# Shaping a minibinder against a phytanoyl-CoA dioxygenase family protein

The starting design is a 77-residue helical minibinder, modelled against a phytanoyl-CoA dioxygenase family protein from Flavobacteriales.

Starting design: SKDEAKRQLLLFVRFFKFNKNGGVVGIDPEVLEKHLKRKRKRFIKLAKEFLDDDDIDEDLDDEEFNKFMKKVVKKMK

Target: MDKSQIESYNRKGFLVVEKMFTLEEVIKCKNEISYFYDNKNLPNVICEDKKIRSIFAPHMHSKIYSDLYKDPRLLNISLKLVKENLYLYQYKLNLKEPFLGKWWEWHQDYPYWYLDDGVSNPDMISAMIYLDDTKSFQGPLMVIPGSHTAGIAKFKVKDIVDENNLLNSLGSNLKFTVDNGIVKEYADQNGIEVLEFKAGSVIFFHPNLFHASIGNLSPYDRDTIIITYNSIKNLPISEKKRPDYICSTDYSILTESNELYSL

Folding the sequences together gives this model.
């Protein structure tokens, strides 16, 4: 809403709203995760070394998560920053398990959406919700401010043995990562910010923002929800569509609401 | 349906305009070229069905493709 916040987002490629959700709301979201620990064999539950790394489309199994992506605190900011009518594109939980949770290499999200899904423009936004107080030793999100202005940066393409293996885009050894020299160039100019925030804080970020996180060797949880909205003018034109839980085909338009909500 | 084909064609036009206007930078040129060639083939195929016009060669160079795309945009109005 604030003009200075919009200008900051456009300049830095991200915006943080501290403690947007209450602890009670966060606990409700955390409690919903237990279903997936009992159902690891679901195709939308992505494991690495038998530990859950990501859960896609969790709203299909949870009213709490289904209400969450429609929450005006998330949606109204997202609509103002993108300035387009939006639909839900991708919805995931990223779980960085105590002691064993693995890293995410420096990457942008948009190259996957552009190359794999055929999303024509980066008229999109992601909202990451911290479900835990997240300190440096838990693997918080790291970003390079302003790196979203690079467009699709030069990236390393890894040899892929199985094109249908979702770990190519979701594992600790990502298919598309930002070239190390480019990461260094932007980091030297703009710095690296480690986003340590309390549970309930939300990070809104641009699809081309360089981001990464270290592994979680601590004994504490580091759970996040990531909700990605796409412009309704920006529907995917992929030759072969990824599963609906990765690249949604529900193009229902999400509209700005003046009603106050709570989970 | 004809409305569905029109929506898909407009998404392709938006895609090609983004790339032509320098919206994609830093990508490996070989990766981009392969990606664009696949999208061009799909656009031409869909547009031929939309226009009911089988006479159009699917192997168009850049200038021929741009002319074809402009023709398709006019026909969608």
């Amino acid at each position: 809403m604030d003009k200075s916040q919009i200008e900051s987002y456009n300049r830095k490629g991200f915006l943080v709203v501290e403690k947007m959700f209450t602890l009670e709301e966060v606990i409700k979201c955390k409690n919903e995760i237990s279903y997936f620990y009992d159902n690891k064999n679901l195709p939308n539950v992505i494991c690495e070394d038998k530990k859950i790394r990501s859960i896609f489309a969790p709203h299909m199994h949870s009213k709490i998560y289904s209400d969450l992506y429609k929450d005006p605190r998330l949606l109204n900011i997202s609509l103002k920053l993108v300035k387009e009518n939006l639909y839900l594109y991708q919805y995931k939980l990223n779980l960085k398990e105590p002691f064993l949770g693995k890293w995410w290499e420096w990457h942008q999200d948009y190259p996957y959406w552009y190359l794999d899904d055929g999303v024509s423009n980066p008229d999109m936004i992601s909202a990451m919700i911290y479900l835990d107080d997240t300190k440096s030793f838990q693997g918080p999100l790291m970003v390079i401010p302003g790196s979203h202005t690079a467009g699709i940066a030069k990236f390393k393409v890894k040899d892929i043995v199985d094109e249908n293996n979702l770990l190519n885009s979701l594992g600790s050894n990502l298919k598309f990562t930002v070239d190390n020299g480019i990461v260094k160039e932007y980091a030297d100019q703009n710095g690296i910010e480690v986003l340590e925030f309390k549970a309930g804080s939300v990070i809104f970020f641009h699809p081309n923002l360089f981001h990464a996180s270290i592994g979680n060797l601590s004994p504490y949880d580091r759970d996040t929800i990531i909700i990605t909205y796409n412009s309704i003018k920006n529907l995917p034109i992929s030759e072969k569509k990824r599963p609906d839980y990765i690249c949604s085909t529900d193009y229902s338009i999400l509209t700005e609401s003046n009603e106050l909500y709570s989970l | 349906s004809k409305d569905e084909a029109k929506r898909q064609l407009l998404l392709f036009v938006r895609f090609f305009k983004f790339n032509k206007n320098g919206g994609v930078v830093g990508i490996d040129p070989e990766v981009l070229e392969k990606h664009l060639k696949r999208k061009r083939k799909r656009f031409i195929k869909l547009a031929k069905e939309f226009l009911d016009d089988d006479d159009i060669d699917e192997d168009l160079d850049d200038e021929e493709f741009n002319k074809f795309m402009k023709k398709v945009v006019k026909k969608m109005k």

Binder helix 1 lies across target Y114 and the loops carrying S120 and K233 to I237. The binder loop that follows reaches target I152, while helix 2 meets target L115, F155 and E239. Every structure and binding effect described here is a computer prediction rather than a measurement.

Each variant is built from and compared with the baseline, the best design so far. All mutations are in the binder, and all residues numbered above 100 belong to the target.

## Helix 1 and its neighbors

What does N19F do to a design in which N19, on helix 1, hydrogen-bonds to target Y114?

Result: Computed binding goes down sharply, and the binder cannot be placed reliably. Phenylalanine cannot make that hydrogen bond, though its bulk beside Y114 may be the greater problem.

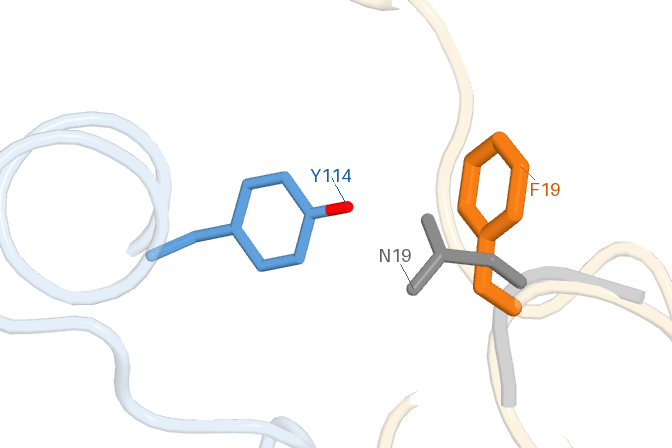
N19F beside target Y114, overlaid on the baseline pose, with the old side chain gray, the new one orange and target residues blue. Each close-up shows one of several predicted models, with close polar atoms joined by dashes; the text follows the consensus of the predictions, so the two can differ.

What happens when N19F is paired with a mutation at Q8, a helix 1 residue that grazes target I237, giving Q8Y/N19F?

Result: The pair comes out far behind in the prediction, with no dependable placement. N19F alone does as much, so the effect of Y8 is unclear.

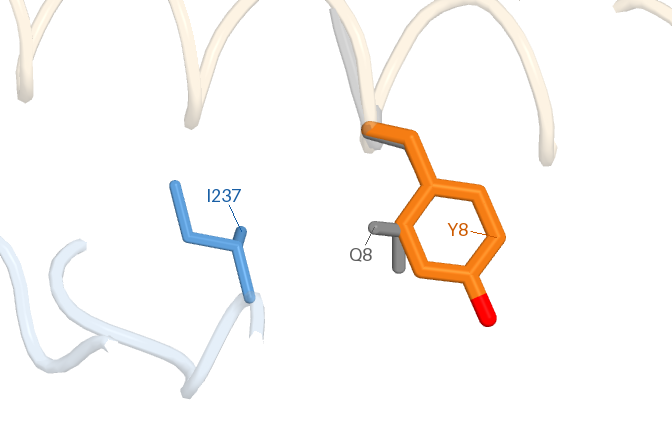
Q8Y near target I237, overlaid on the baseline pose.

How does Q8W fare alone, replacing the glutamine that brushes target I237?

Result: It is predicted to be very harmful, leaving the binding arrangement uncertain. A light contact need not mean spare room, and tryptophan may be too large here.

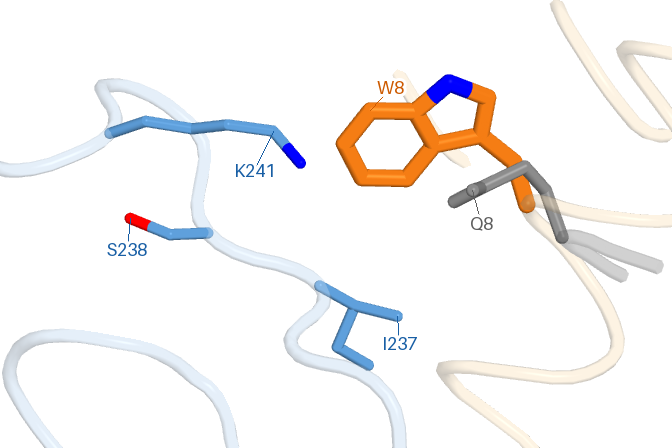
Q8W with target I237, S238 and K241, overlaid on the baseline pose.

What is the effect of L11A/F15M/I27V? On helix 1, L11 rests against target L235 and I237, and F15 against Y114, S120 and I237. Binder loop residue I27 touches target I152.

Result: Computed binding stays about level, and the mutations are not kept. The A11 backbone hydrogen-bonds to target S120, M15 retains the old partners and adds G118, and V27 adds F155. Hydrogen bonds from binder N19, K39 and R42 are lost, so gains and losses may cancel.

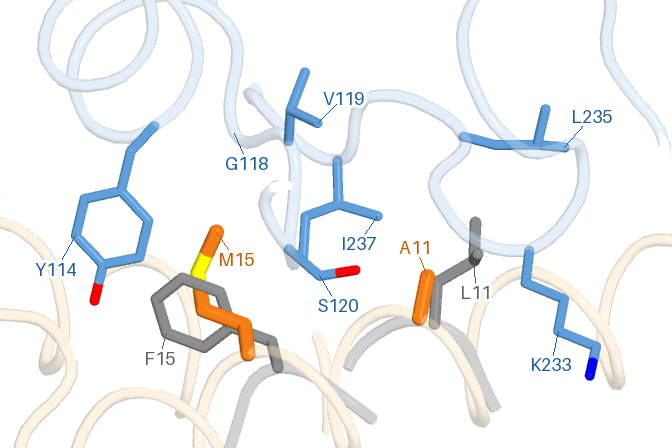
F15M and L11A among target Y114, G118, S120, L235 and I237.

What about F15S/I27L/R38K? F15 spans target Y114, S120 and I237, I27 meets I152, and R38 on helix 2 forms a salt bridge with E239.

Result: The variant falls far behind in the prediction and has no trustworthy pose. Serine lacks the nonpolar bulk that phenylalanine and methionine share, making F15S a plausible cause, although it is not isolated.

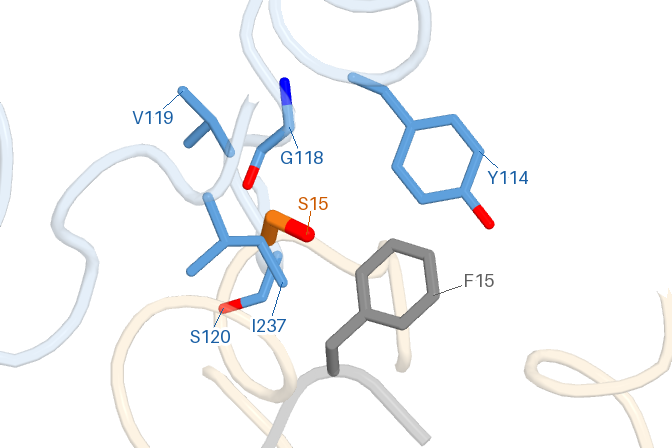
F15S with target Y114, S120 and I237, overlaid on the baseline pose.

How does the interface respond to F12I/V25W/L32M? F12 on helix 1 lies against target I237, loop residue V25 skims A150, G151 and I152, and L32 on helix 2 just reaches Y114.

Result: Computed binding goes down. The modelled placement is too uncertain for contacts to show which mutation is responsible.

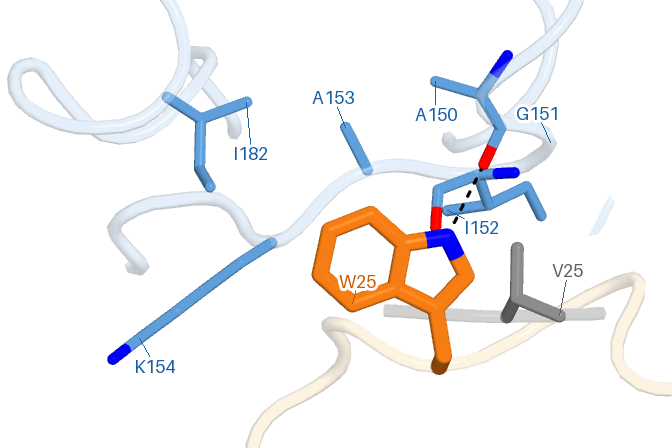
V25W near target A150, G151, I152 and A153.

What follows from R14Y? On helix 1, R14 lies along target K233 and hydrogen-bonds to its backbone.

Result: This mutation is predicted to be strongly harmful, and no reliable complex emerges. Arginine's flexible reach and charged, hydrogen-donating tip probably suit this polar patch better than a rigid ring does.

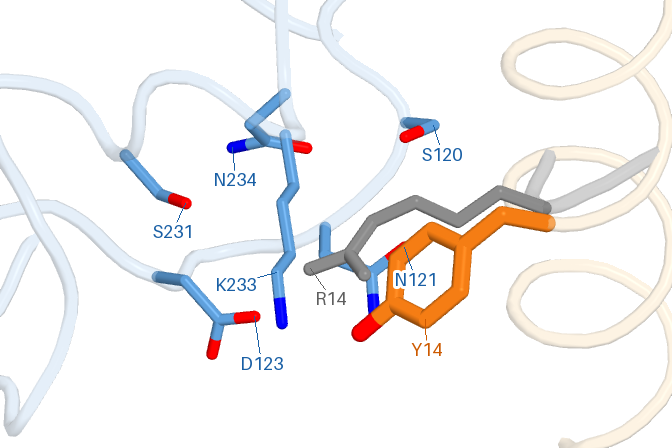
R14Y among target D123, K233 and N234, overlaid on the baseline pose.

## Around target Y110 and L235

What does adding a hydroxyl through F18Y do? F18, on helix 1, sits against target S120 and N121.

Result: Computed binding goes up, and F18Y enters the baseline. Y18 contacts target Y110, Y114, N121 and P122, and binder R14 gains a hydrogen bond to N234. Settling among aromatic and proline rings may explain the gain, which comes even as N19 loses its hydrogen bond to Y114.

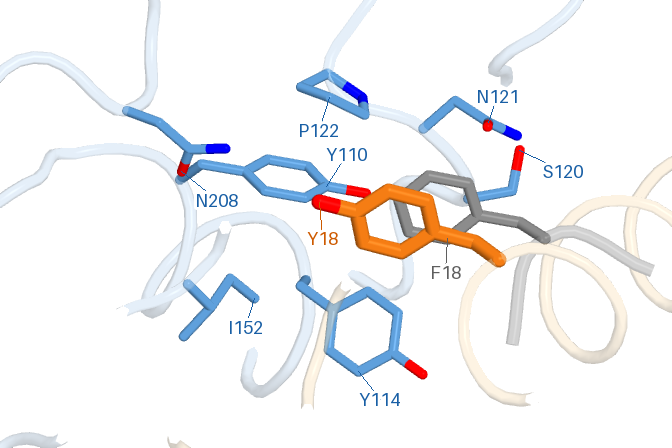
F18Y among target Y110, Y114, N121 and P122.

How do the polar replacements L11S/V24T fare? L11 now touches target N234, L235 and I237, while V24 in the binder loop leans on Y114.

Result: The pair comes out ahead in the prediction and is carried forward. S11 hydrogen-bonds to the backbone of target K233 and L235, T24 stays against Y114, and Y18 gains a hydrogen bond to N208. A smaller residue at position 11 may fit the target loop more closely, but neither mutation can be credited alone.

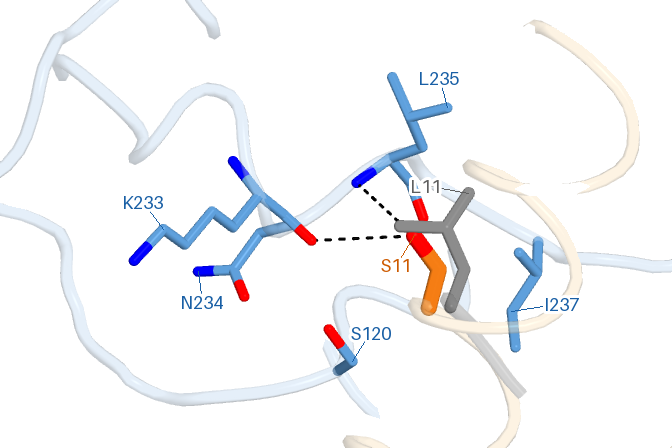
L11S beside target K233, N234, L235 and I237.

What happens with Y18R/G26L? Y18 contacts target Y110, Y114, P122 and I152 and hydrogen-bonds to N208. G26, in the binder loop, makes a backbone-to-backbone hydrogen bond with I152.

Result: Computed binding drops steeply, and the binder's position becomes uncertain. Arginine may suit the ring-lined site poorly, leucine may disfavor a loop shape that glycine allows, or both.

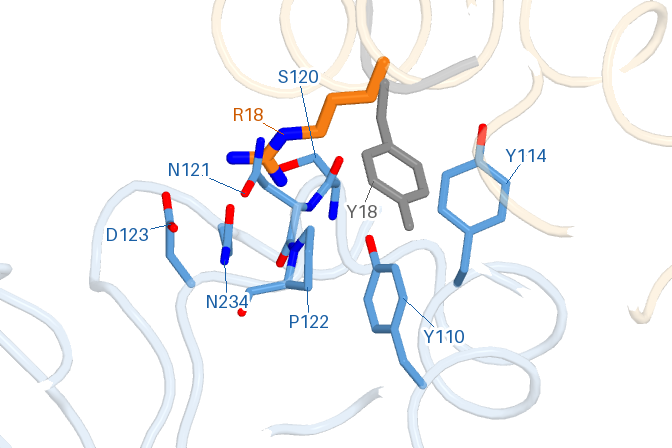
Y18R with target Y110, Y114 and P122, overlaid on the baseline pose.

What does S11A do, given that S11 touches target L235 and hydrogen-bonds to the K233 and L235 backbone?

Result: It is predicted to be harmless but no improvement, so S11 stays. A11 hydrogen-bonds through its own backbone to target S120. Small size therefore seems more important here than the serine hydroxyl.

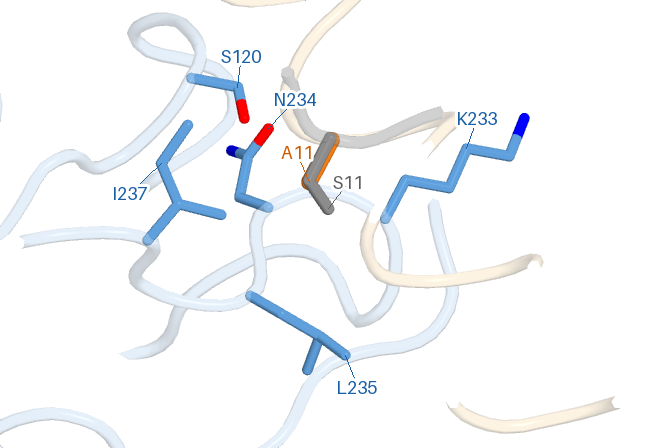
S11A near target S120, K233 and L235.

Where does S11L/K39M/M76A land? S11 bonds to the target backbone at K233 and L235, and K39 on helix 2 touches I237 and forms a salt bridge with E239. M76 on helix 3 has no consistent target partner.

Result: It comes out behind in the prediction. L11 rests on target L235 and I237 without serine's hydrogen bonds, and M39 keeps I237 but loses the salt bridge. Renewed bulk at position 11 is a reasonable suspect, though the other mutations may contribute.

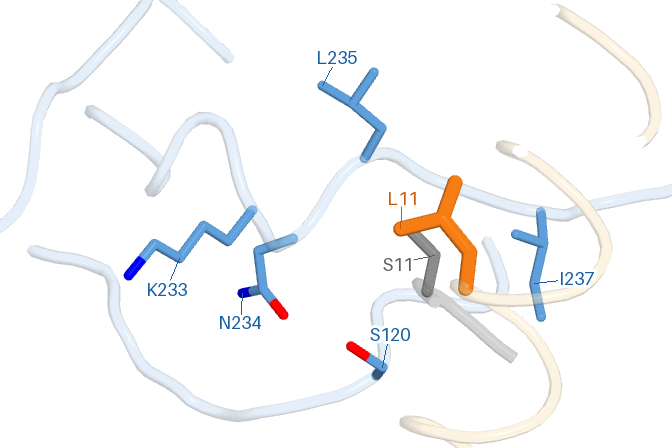
S11L beside target K233, L235 and I237.

## Around target Y114 and I237

What does K39M do in different company, as L36I/K39M/E58D? L36 on helix 2 grazes target Y114, K39 meets I237 and E239, and loop residue E58 makes no lasting target contact.

Result: Computed binding is essentially unchanged, and the baseline stands. M39 lies against target I237 and S238, I36 still only brushes Y114, and D58 finds no partner. The K39 salt bridge appears dispensable in this setting, which adds to the suspicion of S11L in the previous variant.

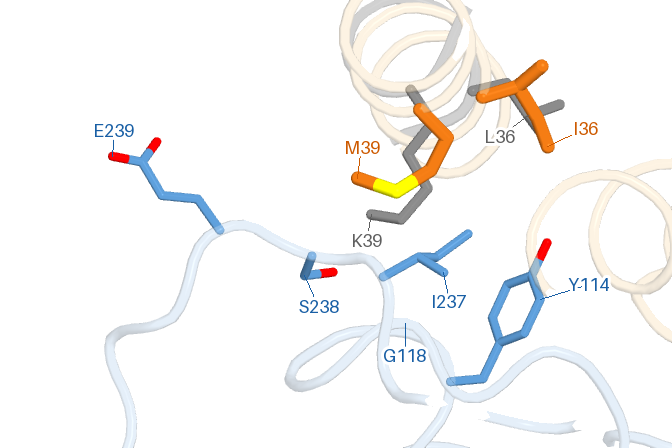
K39M and L36I with target Y114, I237, S238 and E239.

What is the effect of Y18M, which replaces the ring lying against target Y110, Y114, P122 and I152 and the hydroxyl bonded to N208?

Result: The mutation is predicted to be very harmful. M18 touches the same neighbors but makes no bond to N208, and binder S11 loses its bond to K233. A flexible chain probably cannot match the broad, flat surface of an aromatic ring, even when it reaches the same residues.

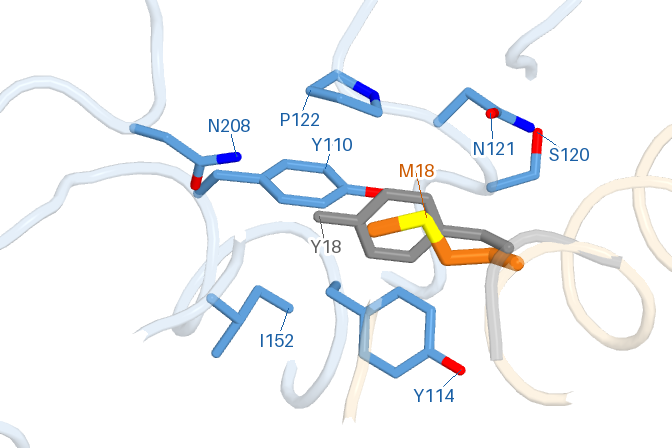
Y18M among target Y110, Y114, P122, I152 and N208.

How does N19A fare, now that N19 makes only glancing contact with target Y114?

Result: The variant comes out about even in the prediction and is not adopted. A19 touches Y114 just as lightly. The amide seems unnecessary in this baseline, consistent with bulk being the trouble in N19F.

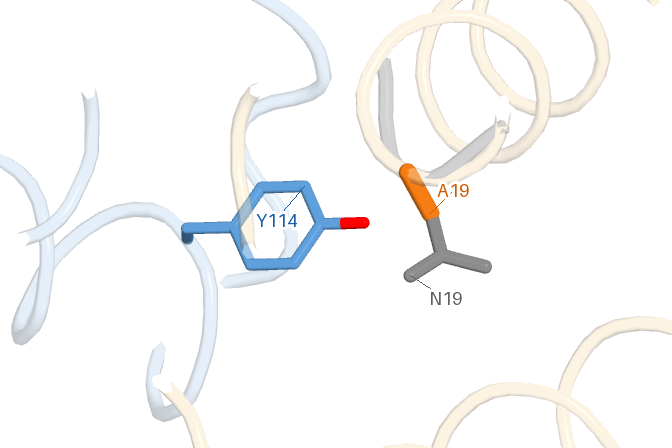
N19A beside target Y114.

## The binder loop and helix 2

What comes of F12A/D28P/V31I? F12 rests on target I237, while neither D28 in the binder loop nor V31 on helix 2 holds a consistent target contact in this baseline.

Result: Together they are predicted to be helpful, and they join the baseline. A12 still touches target I237, P28 lies against F155, and I31 grazes L115. Binder G26 gains a backbone hydrogen bond with F155, while the bonds from G23 to I152 and from Y18 to N208 disappear. Proline may steady the loop and offer F155 a nonpolar surface, though its contribution is not isolated.

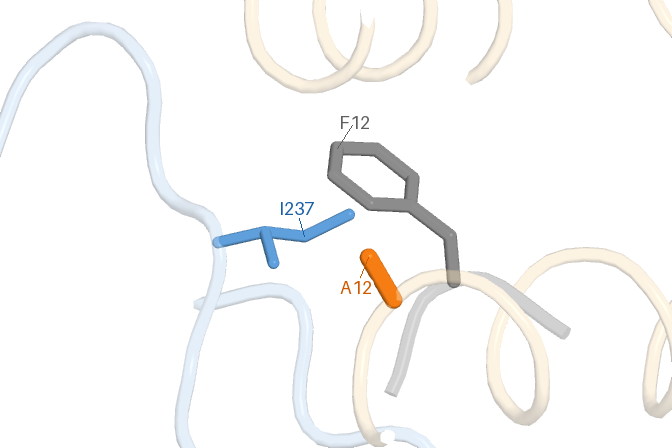
F12A beside target I237.

What does T24V/K34Y/R38N do? T24 in the binder loop touches target Y114. On helix 2, K34 forms a salt bridge with target E163, and R38 lies against E239.

Result: Computed binding goes down. V24 keeps the Y114 contact, but Y34 scarcely reaches E163, N38 has no steady partner, and binder K39 loses its salt bridge with E239. Removing positive charges near these glutamates is a likely cause, although T24V may share in the effect.

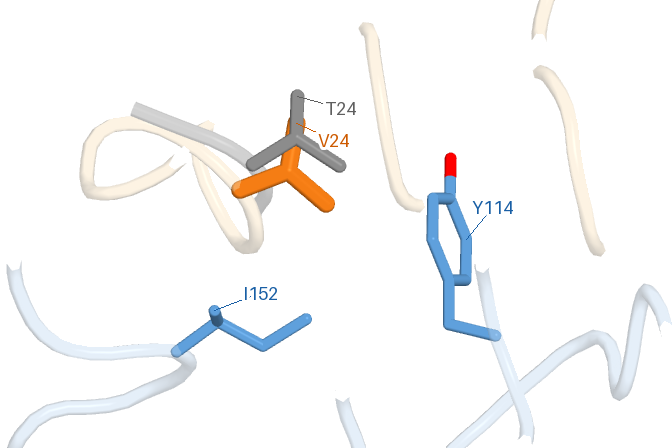
T24V near target Y114 and I152.

## The whole interface

The best design overall carries L11S/F12A/F18Y/V24T/D28P/V31I. It comes out far ahead of the starting design in the prediction, and its interface is modelled with confidence.

Final design: SKDEAKRQLLSAVRFFKYNKNGGTVGIPPEILEKHLKRKRKRFIKLAKEFLDDDDIDEDLDDEEFNKFMKKVVKKMK

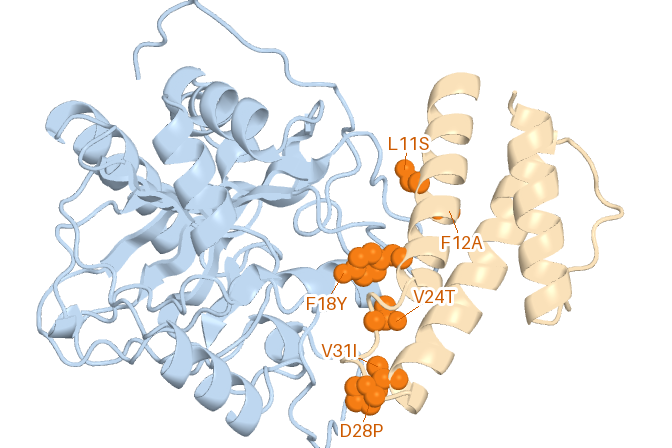
The final complex, with the target pale blue, the binder pale orange and side chains that differ from the start as orange spheres.

The predictions favor an interface carried mainly by binder helix 1. The clearest preferences are for tyrosine at position 18, against target Y110, Y114 and P122, and for keeping arginine at 14, which finishes with a salt bridge to D123 and a hydrogen bond to N234. Position 11 suits a small residue, serine or alanine, beside the target's K233 to L235 loop. Position 15 appears to need a sizable nonpolar side chain between Y114 and I237, while alanine can suffice at 12.

Evidence for the binder loop and helix 2 comes from combined mutations and is less certain. It favors keeping G26 for backbone pairing, with nonpolar residues at 27 and 28 against target F155. It also favors positive side chains at 34 and 38, facing target E163 and E239, while position 39 can tolerate methionine.

The predictions disfavor large aromatic residues at binder positions 8 and 19, tyrosine at 14, and loss of the ring at 18. More tentatively, they argue against returning leucine to 11, shrinking 15 to serine, or removing the charges at 34 and 38 together.